The binding site on proteasome assembly chaperone 3 from Brachionus poses a problem of mixed chemistry: a binder must cover exposed nonpolar side chains, many on strands, while accommodating the charged groups and backbone around them. Here a 64-residue helical minibinder is changed step by step, each variant being compared with the working design, the best so far. All structures and binding outcomes are computed predictions, and none comes from experiment.

Target sequence: MTDVELSDIELRLKKYSIENQNLLKFKKLVKIDSTNVDLICIDYSDKLFLSISTNDRFGSVLFAKSEKVSGLAERIFTIKQLFGQSEITLEVFSRSLAEKLYKLFSIEKPILLSIGIKKDQLENLNLFKAIEKNILELFRD

Starting binder: MKKFDLERFVEIAEKANKEGKVKNYKELFEYLPKEDIEAFLESFEGALPEEVVKEIKKILKKKQ

Modelled complex:
């Protein structure tokens, strides 16, 4: 990937945001230790799209939905991995993030998560904690 | 009129995954009907890596 391609992606996102009434919530490249992580969020009226990618990877897509269940004080968060081998780390991360987005920012709509992280990084809990922290900070402002 | 149907997308993807038919995104999009790929691209193209978009568009072209 070249600088021209990265600029092209940014231009496409700006055009897309204008056509869809400022749906782009954030796009930020963060460096966590030696890993560059691209964080993109598009805030649709009926869903949230959140992309987490290292080195332009597109590996797993997960679906997170919360539901209020009659007779329970807490909402139930359902996580579905839509393709590939089920990964507990991704499920735990997605559930934690969805719960915090609900509790801190009142996000109740379903979330489509695209997580492109190398398999050898799936055990790096500090990476996932840092990613979560950065996403929550971006939602704050 | 809503173009991308999230519930439909999830239903198709989950069924294919449960049947062991898709292991990666390329196989998912090969499994999806043409209309669902078009709707996905229209909604999310700007938020995906360029190489991924190119691959999905290749798959779309093969579907007639």

In the starting model, the binder's first helix lies across target Phe63 and Leu82, and its second meets Phe58 and Phe83. The third helix and the following loop reach target Ile42, Tyr44 and Phe49. Every change below is in the binder.

## Step 1: Val22Ser

Q: What does Val22Ser do in the loop after the first helix?

A: It scores below the working design. Val22 rests against target Phe83, and serine offers less nonpolar surface, which may matter in this particular sequence. The variant cannot be placed reliably, so its contacts are unknown.

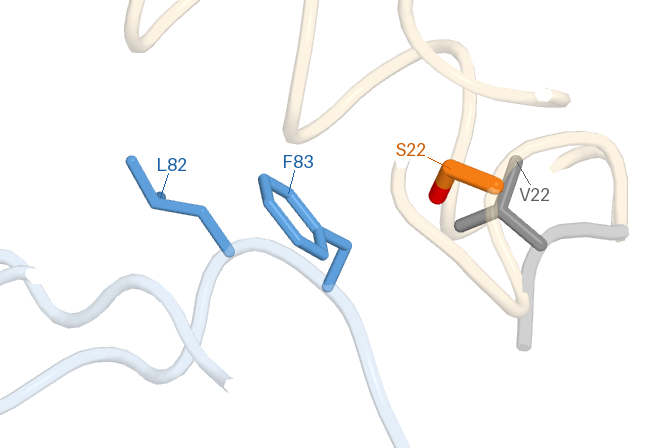
Val22Ser near target Leu82 and Phe83, with the old side chain gray, the new one orange and target residues blue. Each close-up shows one of several predicted models, with close polar atoms joined by dashes; the text goes by what most predictions agree on, which may be fewer bonds.

## Step 2: Asn24Met

Q: How does Asn24Met, in the same loop, fare?

A: Predicted affinity is lower. Asn24 only grazes target Phe83, and the methionine variant has no dependable placement. So faint an original contact does not explain the loss.

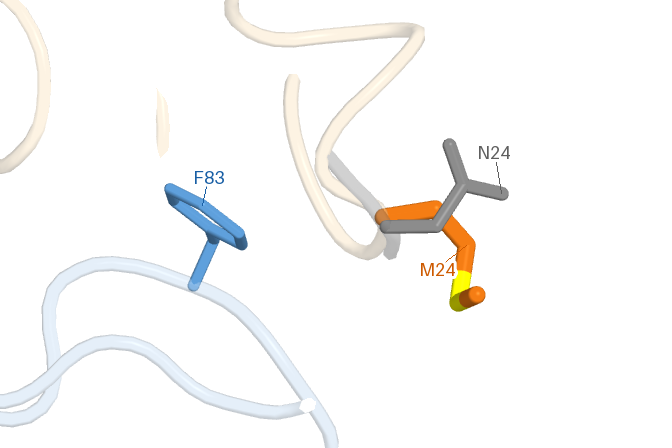
Asn24Met beside target Phe83.

## Step 3: Phe9Met + Val22Asn + Glu50Lys

Q: What follows from Phe9Met + Val22Asn + Glu50Lys, in the first helix, the next loop and the fourth helix?

A: The variant is predicted to bind more weakly, and its position is uncertain. Phe9 and Val22 originally cover target Leu82 and Phe83, while Glu50 has no lasting contact. Poorer nonpolar cover is a plausible cause, but no single change can be blamed.

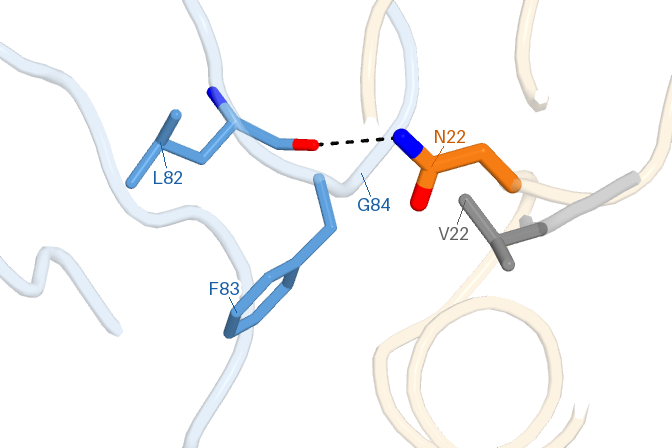
Val22Asn with target Leu82, Phe83 and Gly84.

## Step 4: Glu50Trp

Q: What happens when Glu50Trp puts a large ring system on the fourth helix?

A: The score is about level, and the change is not kept. Neither side chain touches the target consistently, so the added nonpolar surface probably has nothing to bury itself against.

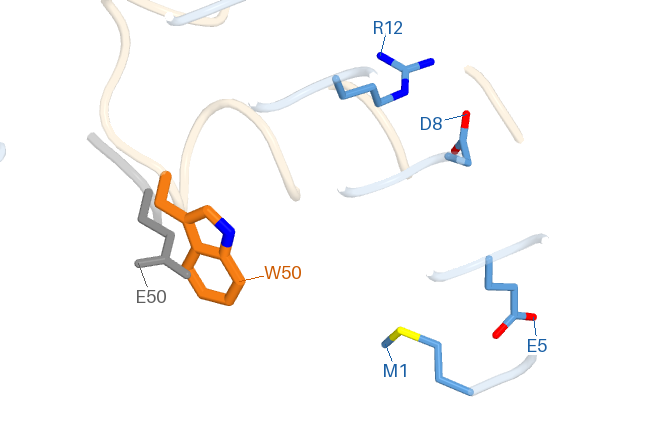
Glu50Trp with target Met1, Glu5, Asp8 and Arg12.

## Step 5: Leu6Met + Val10Asp + Tyr25Glu

Q: How do the first two helices respond to Leu6Met + Val10Asp + Tyr25Glu?

A: Predicted affinity is far lower. In the working design, Leu6 and Val10 share target Phe63, Val10 also meets target Leu82, and Tyr25 spans target Phe58 and Phe83. No reliable new arrangement emerges. Stripping water from carboxylates at these oily spots would be costly, though the changes are not separated here.

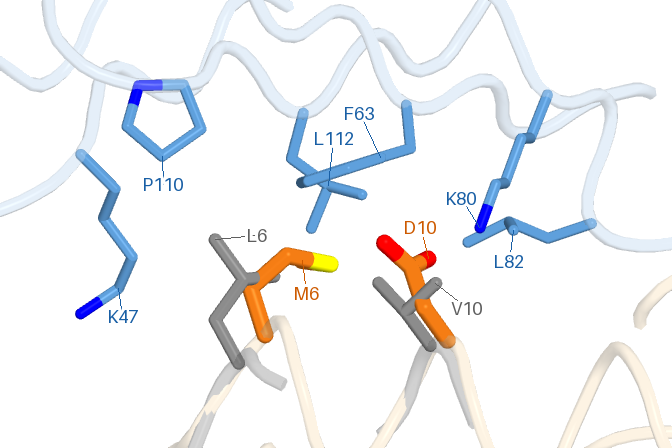
Leu6Met + Val10Asp overlaid on the earlier pose, near target Lys47, Phe63, Leu82 and Leu112.

## Step 6: Tyr25Val

Q: What is the effect of Tyr25Val alone, in the second helix?

A: It is inferior by the score. Valine is nonpolar but probably too short to bridge target Phe58 and Phe83 as the tyrosine ring does. The variant's model is too uncertain to confirm this.

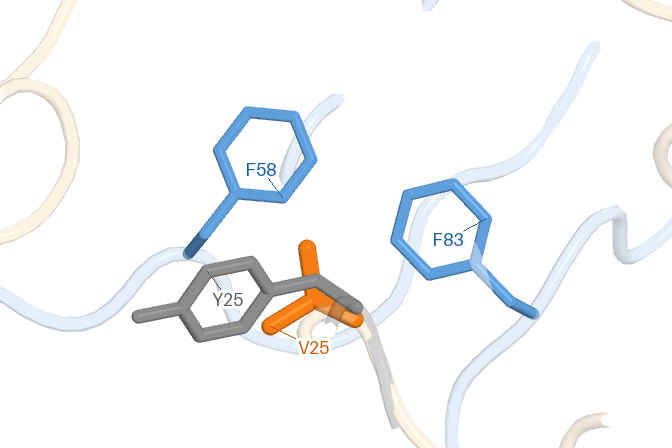
Tyr25Val beside target Phe58 and Phe83.

## Step 7: Leu6Tyr

Q: Where does Leu6Tyr, in the first helix, rank?

A: It scores far below the working design, with no clear binding geometry. Leu6 nestles among target Lys47, Phe63, Pro110 and Leu112. That space may fit a branched aliphatic chain much better than a longer, rigid ring carrying a hydroxyl.

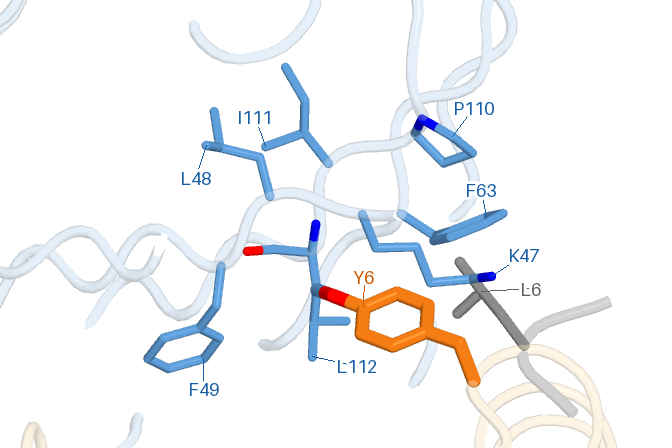
Leu6Tyr among target Lys47, Phe63, Pro110 and Leu112.

## Step 8: Ala47Ser

Q: What comes of Ala47Ser in the loop after the third helix?

A: It is predicted to destabilize the complex. The binder's Ala47 methyl sits against target Ile42 and Phe49. The new contacts are unresolved, but a hydroxyl there would likely give up water without finding a hydrogen-bond partner.

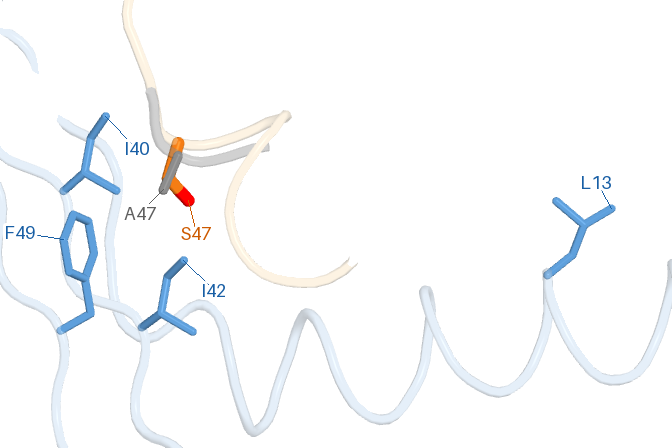
Ala47Ser near target Leu13, Ile40, Ile42 and Phe49.

## Step 9: Phe4Glu + Phe9Glu + Glu50Tyr

Q: How does Phe4Glu + Phe9Glu + Glu50Tyr compare?

A: Binding is predicted to be much weaker, and the variant finds no convincing position. Phe4, in the opening loop, leans on target Lys47, and Phe9 on target Leu82. Trading those rings for charges seems a likelier cause than altering the noncontacting Glu50, although this step cannot tell them apart.

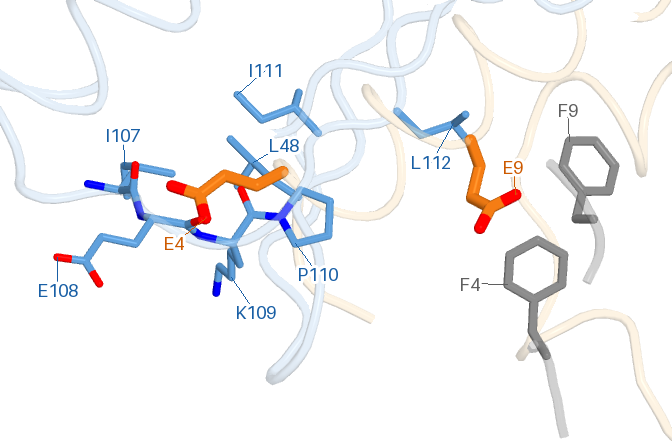
Phe4Glu + Phe9Glu overlaid on the earlier pose, with target Leu48, Lys109, Pro110 and Leu112.

## Step 10: Gly46Leu

Q: What results when Gly46Leu adds a side chain just after the third helix?

A: Predicted affinity is essentially unchanged, so glycine stays. Gly46 brushes target Leu13, whereas leucine lies against target Arg12 and Tyr16. Added contact does not always bring a better score.

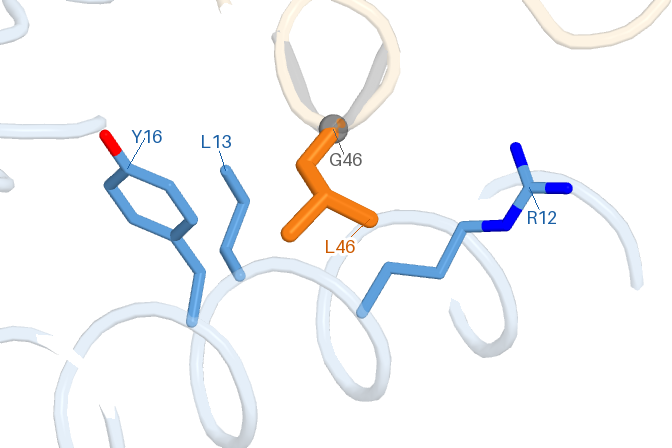
Gly46Leu with target Arg12, Leu13 and Tyr16.

## Step 11: Asn17Tyr

Q: How does Asn17Tyr, late in the first helix, turn out?

A: It is far inferior by the score. Asn17 hydrogen-bonds to the backbone of target Gln81 and touches target Leu82 and Phe83. Tyrosine probably cannot reproduce the short amide's bonding geometry, though its own contacts cannot be assigned.

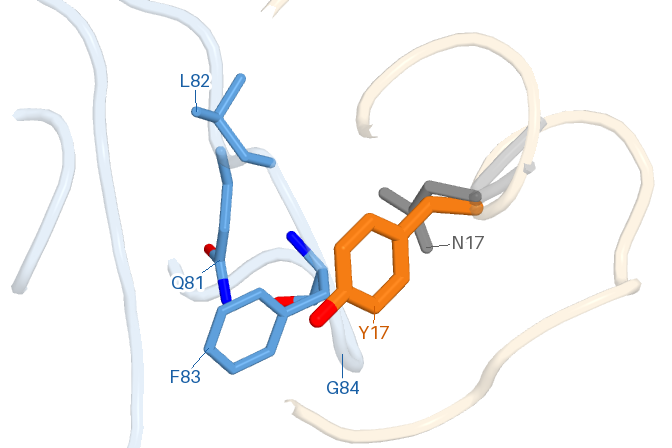
Asn17Tyr overlaid on the earlier pose, beside target Gln81, Leu82, Phe83 and Gly84.

## Step 12: Lys2Glu

Q: What does the charge reversal Lys2Glu do in the opening loop?

A: It scores about the same and is left behind. Neither residue holds a contact with the target. The binder shifts and its Glu42 settles against target Tyr16, with no evident net benefit.

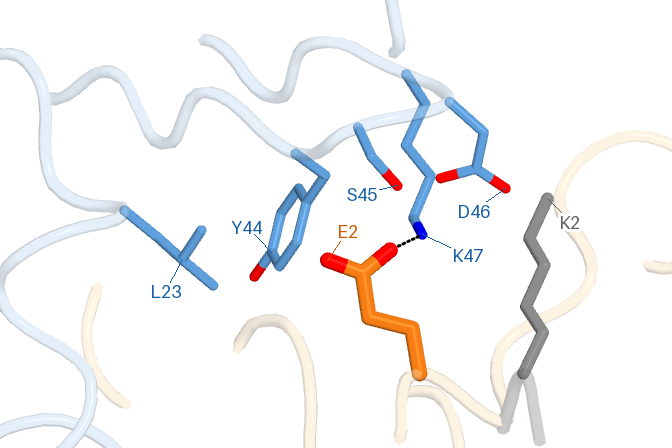
Lys2Glu with the old binder overlaid on the new pose, near target Tyr44, Ser45, Asp46 and Lys47.

## Step 13: Val10Tyr + Leu28Trp + Leu48Trp

Q: What is the outcome of enlarging three side chains with Val10Tyr + Leu28Trp + Leu48Trp?

A: The set is predicted to destabilize the complex greatly, and no trustworthy placement remains. Beforehand, Val10 meets target Phe63 and Leu82, Leu28 meets target Phe83, and Leu48 meets target Phe58. The combined bulk may overfill the interface or disturb the binder's fold, but individual effects are unknown.

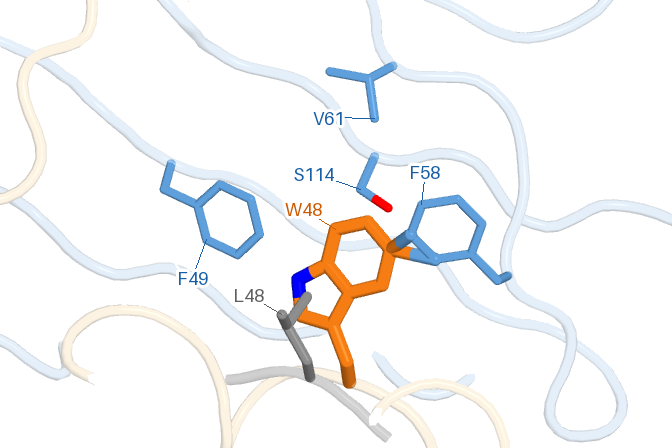
Leu48Trp among target Phe49, Phe58, Val61 and Ser114.

## Step 14: Tyr25Arg

Q: How does the second helix take Tyr25Arg?

A: Predicted affinity is lower, and the new contacts are uncertain. Arginine has length but brings a charge toward target Phe58 and Phe83. Together with Tyr25Val, this suggests that these rings prefer an aromatic partner.

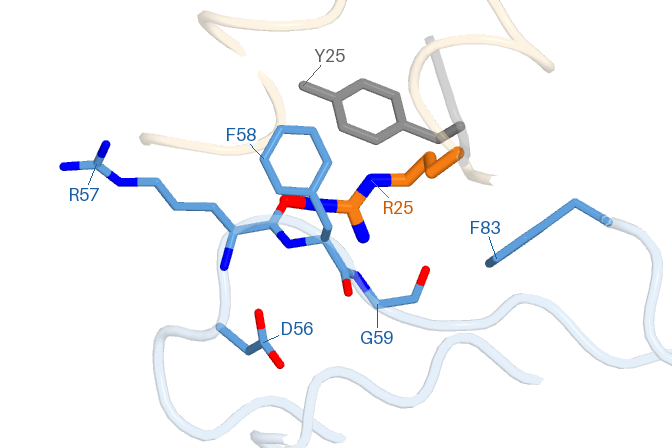
Tyr25Arg near target Asp56, Arg57, Phe58 and Phe83.

## Step 15: Glu42Asn + Ser43Glu + Ala47Val

Q: What does Glu42Asn + Ser43Glu + Ala47Val do around the end of the third helix?

A: It is predicted to bind much more tightly and becomes the working design. Binder Glu43 keeps serine's backbone hydrogen bond to target Tyr44, lies against target Tyr44 and Lys47, and forms a salt bridge with that lysine, despite the like charge of nearby target Asp46. Binder Val47 touches target Ile42 and Phe49 as alanine does, plausibly filling the space better. Binder Asn42 gives up a marginal contact with target Tyr16. Both charge pairing and nonpolar filling may contribute, but neither is isolated.

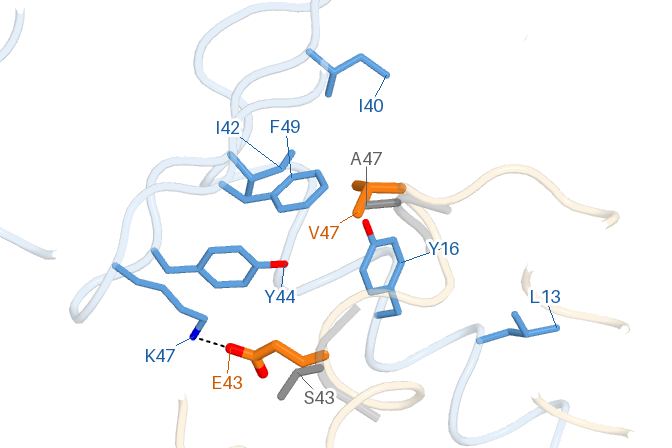
Ser43Glu + Ala47Val with target Ile42, Tyr44, Lys47 and Phe49.

## Step 16: Val22Ser

Q: How does Val22Ser fare in this working design?

A: It scores above the working design and is carried forward. Both valine and serine now touch target Phe83 and make a backbone-to-backbone hydrogen bond with target Gly84. Binder Asn17 loses its packing against target Leu82 and Phe83. These contacts do not explain the gain. The same change loses in step 1, so its effect evidently depends on the rest of the sequence.

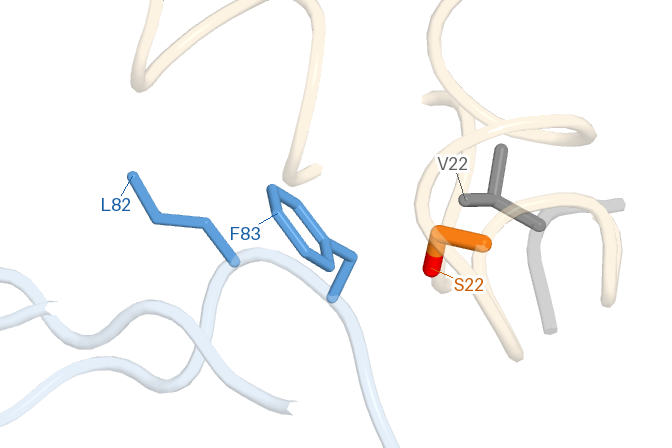
Val22Ser beside target Leu82 and Phe83.

## Step 17: Ala13Met + Leu48Phe + Pro49Phe

Q: What follows from Ala13Met + Leu48Phe + Pro49Phe, in the first helix and the loop before the fourth?

A: Predicted affinity is far lower. Binder position 13 still meets target Leu82, and position 49 target Asp56. Binder Phe48 retains target Phe58 and adds target Phe49 and Ser114, while a shift brings binder Phe40 onto target Phe58. The added contacts do not account for the loss; crowding or removal of proline's backbone restraint might.

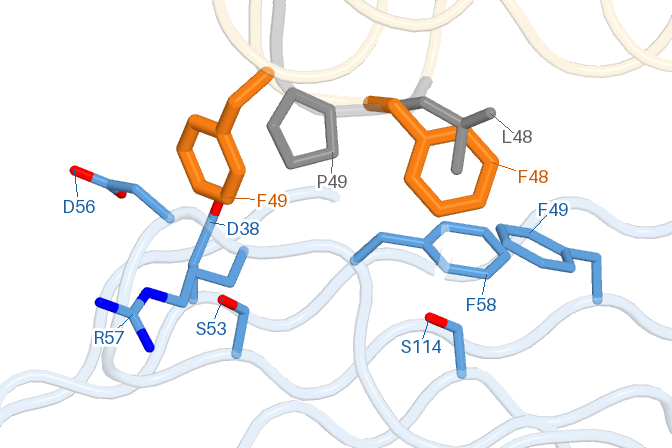
Leu48Phe + Pro49Phe near target Phe49, Asp56, Phe58 and Ser114.

## Step 18: Phe9Gly

Q: Where does Phe9Gly, in the first helix, leave the score?

A: Far below that of the working design. Firm contact with target Leu82 dwindles to almost nothing, and the binder moves. Its Phe4, Leu6 and Ser22 lose target Lys47, Pro110 and Phe83, respectively. In exchange, binder Lys3 hydrogen-bonds to target Ser45, and binder Glu7 meets target Phe63 and Lys65. The ring probably helps seat the helix, which flexible glycine may also loosen.

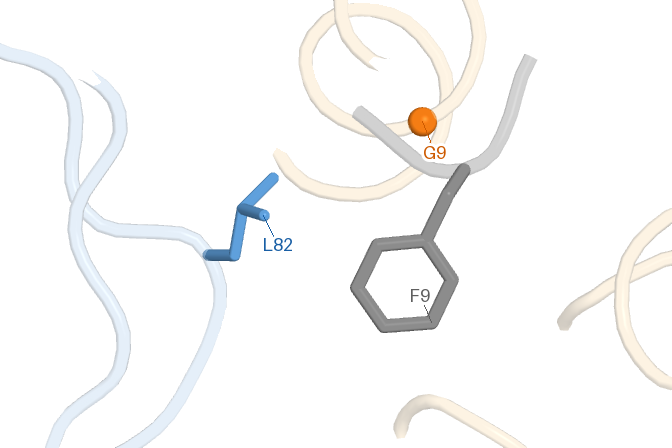
Phe9Gly beside target Leu82.

## Step 19: Leu28Phe

Q: What is the effect of Leu28Phe in the second helix?

A: It is superior by the score and is kept. Like leucine, Phe28 rests on target Phe83. The binder shifts so that its Phe9 and Phe29 reach that ring too, and its Lys23 forms a backbone-to-backbone hydrogen bond with target Gln85. A fuller aromatic enclosure of target Phe83 is a reasonable explanation.

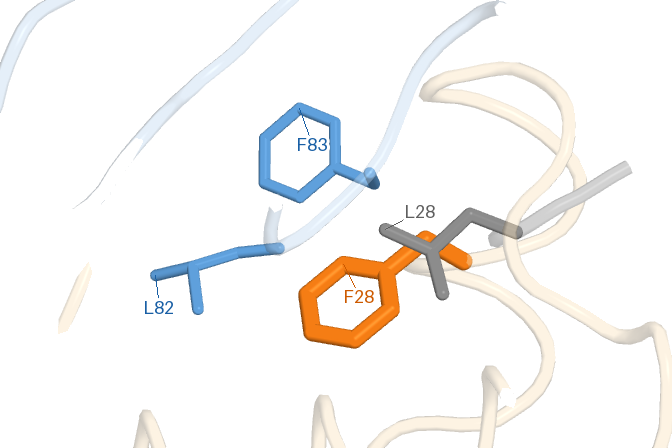
Leu28Phe with target Leu82 and Phe83.

## What this target wants

The best design carries Val22Ser + Leu28Phe + Glu42Asn + Ser43Glu + Ala47Val. It scores far above the start, and its interface is modelled with confidence.

Final binder: MKKFDLERFVEIAEKANKEGKSKNYKEFFEYLPKEDIEAFLNEFEGVLPEEVVKEIKKILKKKQ

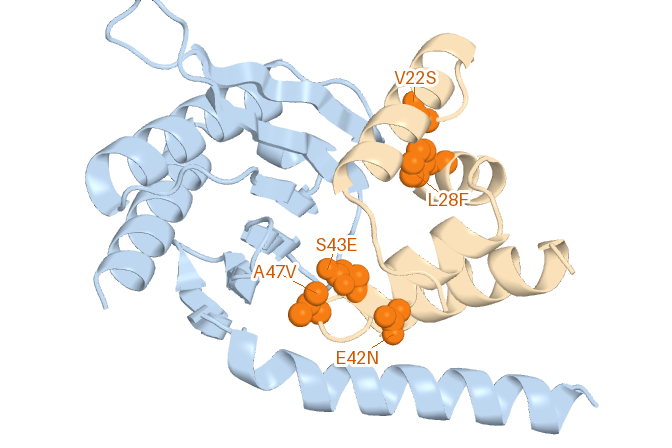
The final complex, with the target pale blue, the binder pale orange and side chains that differ from the start as orange spheres.

The predictions favor closely fitted nonpolar side chains at the center. Binder Leu6 and Val10 cover target Phe63, while binder Phe9, Tyr25, Phe28 and Phe29 gather around target Phe83, with Phe9 also covering target Leu82 and Tyr25 target Phe58. Binder Phe44 and the compact Val47 cover the patch around target Phe49, and binder Leu48 meets target Phe58.

At the rim, they favor well-placed polar groups: a short amide at binder position 17 for the backbone of target Gln81 and, as part of a combined change, glutamate at position 43 for target Lys47. The binder's backbone at positions 22 and 23 pairs with target Gly84 and Gln85, though serine at 22 is favored only in the later sequence.

The predictions argue against tyrosine at binder positions 6 and 17, removing the rings at 9 and 25, serine at 47 and methionine at 24. They also disfavor combinations that put acids on the nonpolar face or enlarge several contacting side chains at once. The single changes tried at binder positions 2, 46 and 50 make little predicted difference.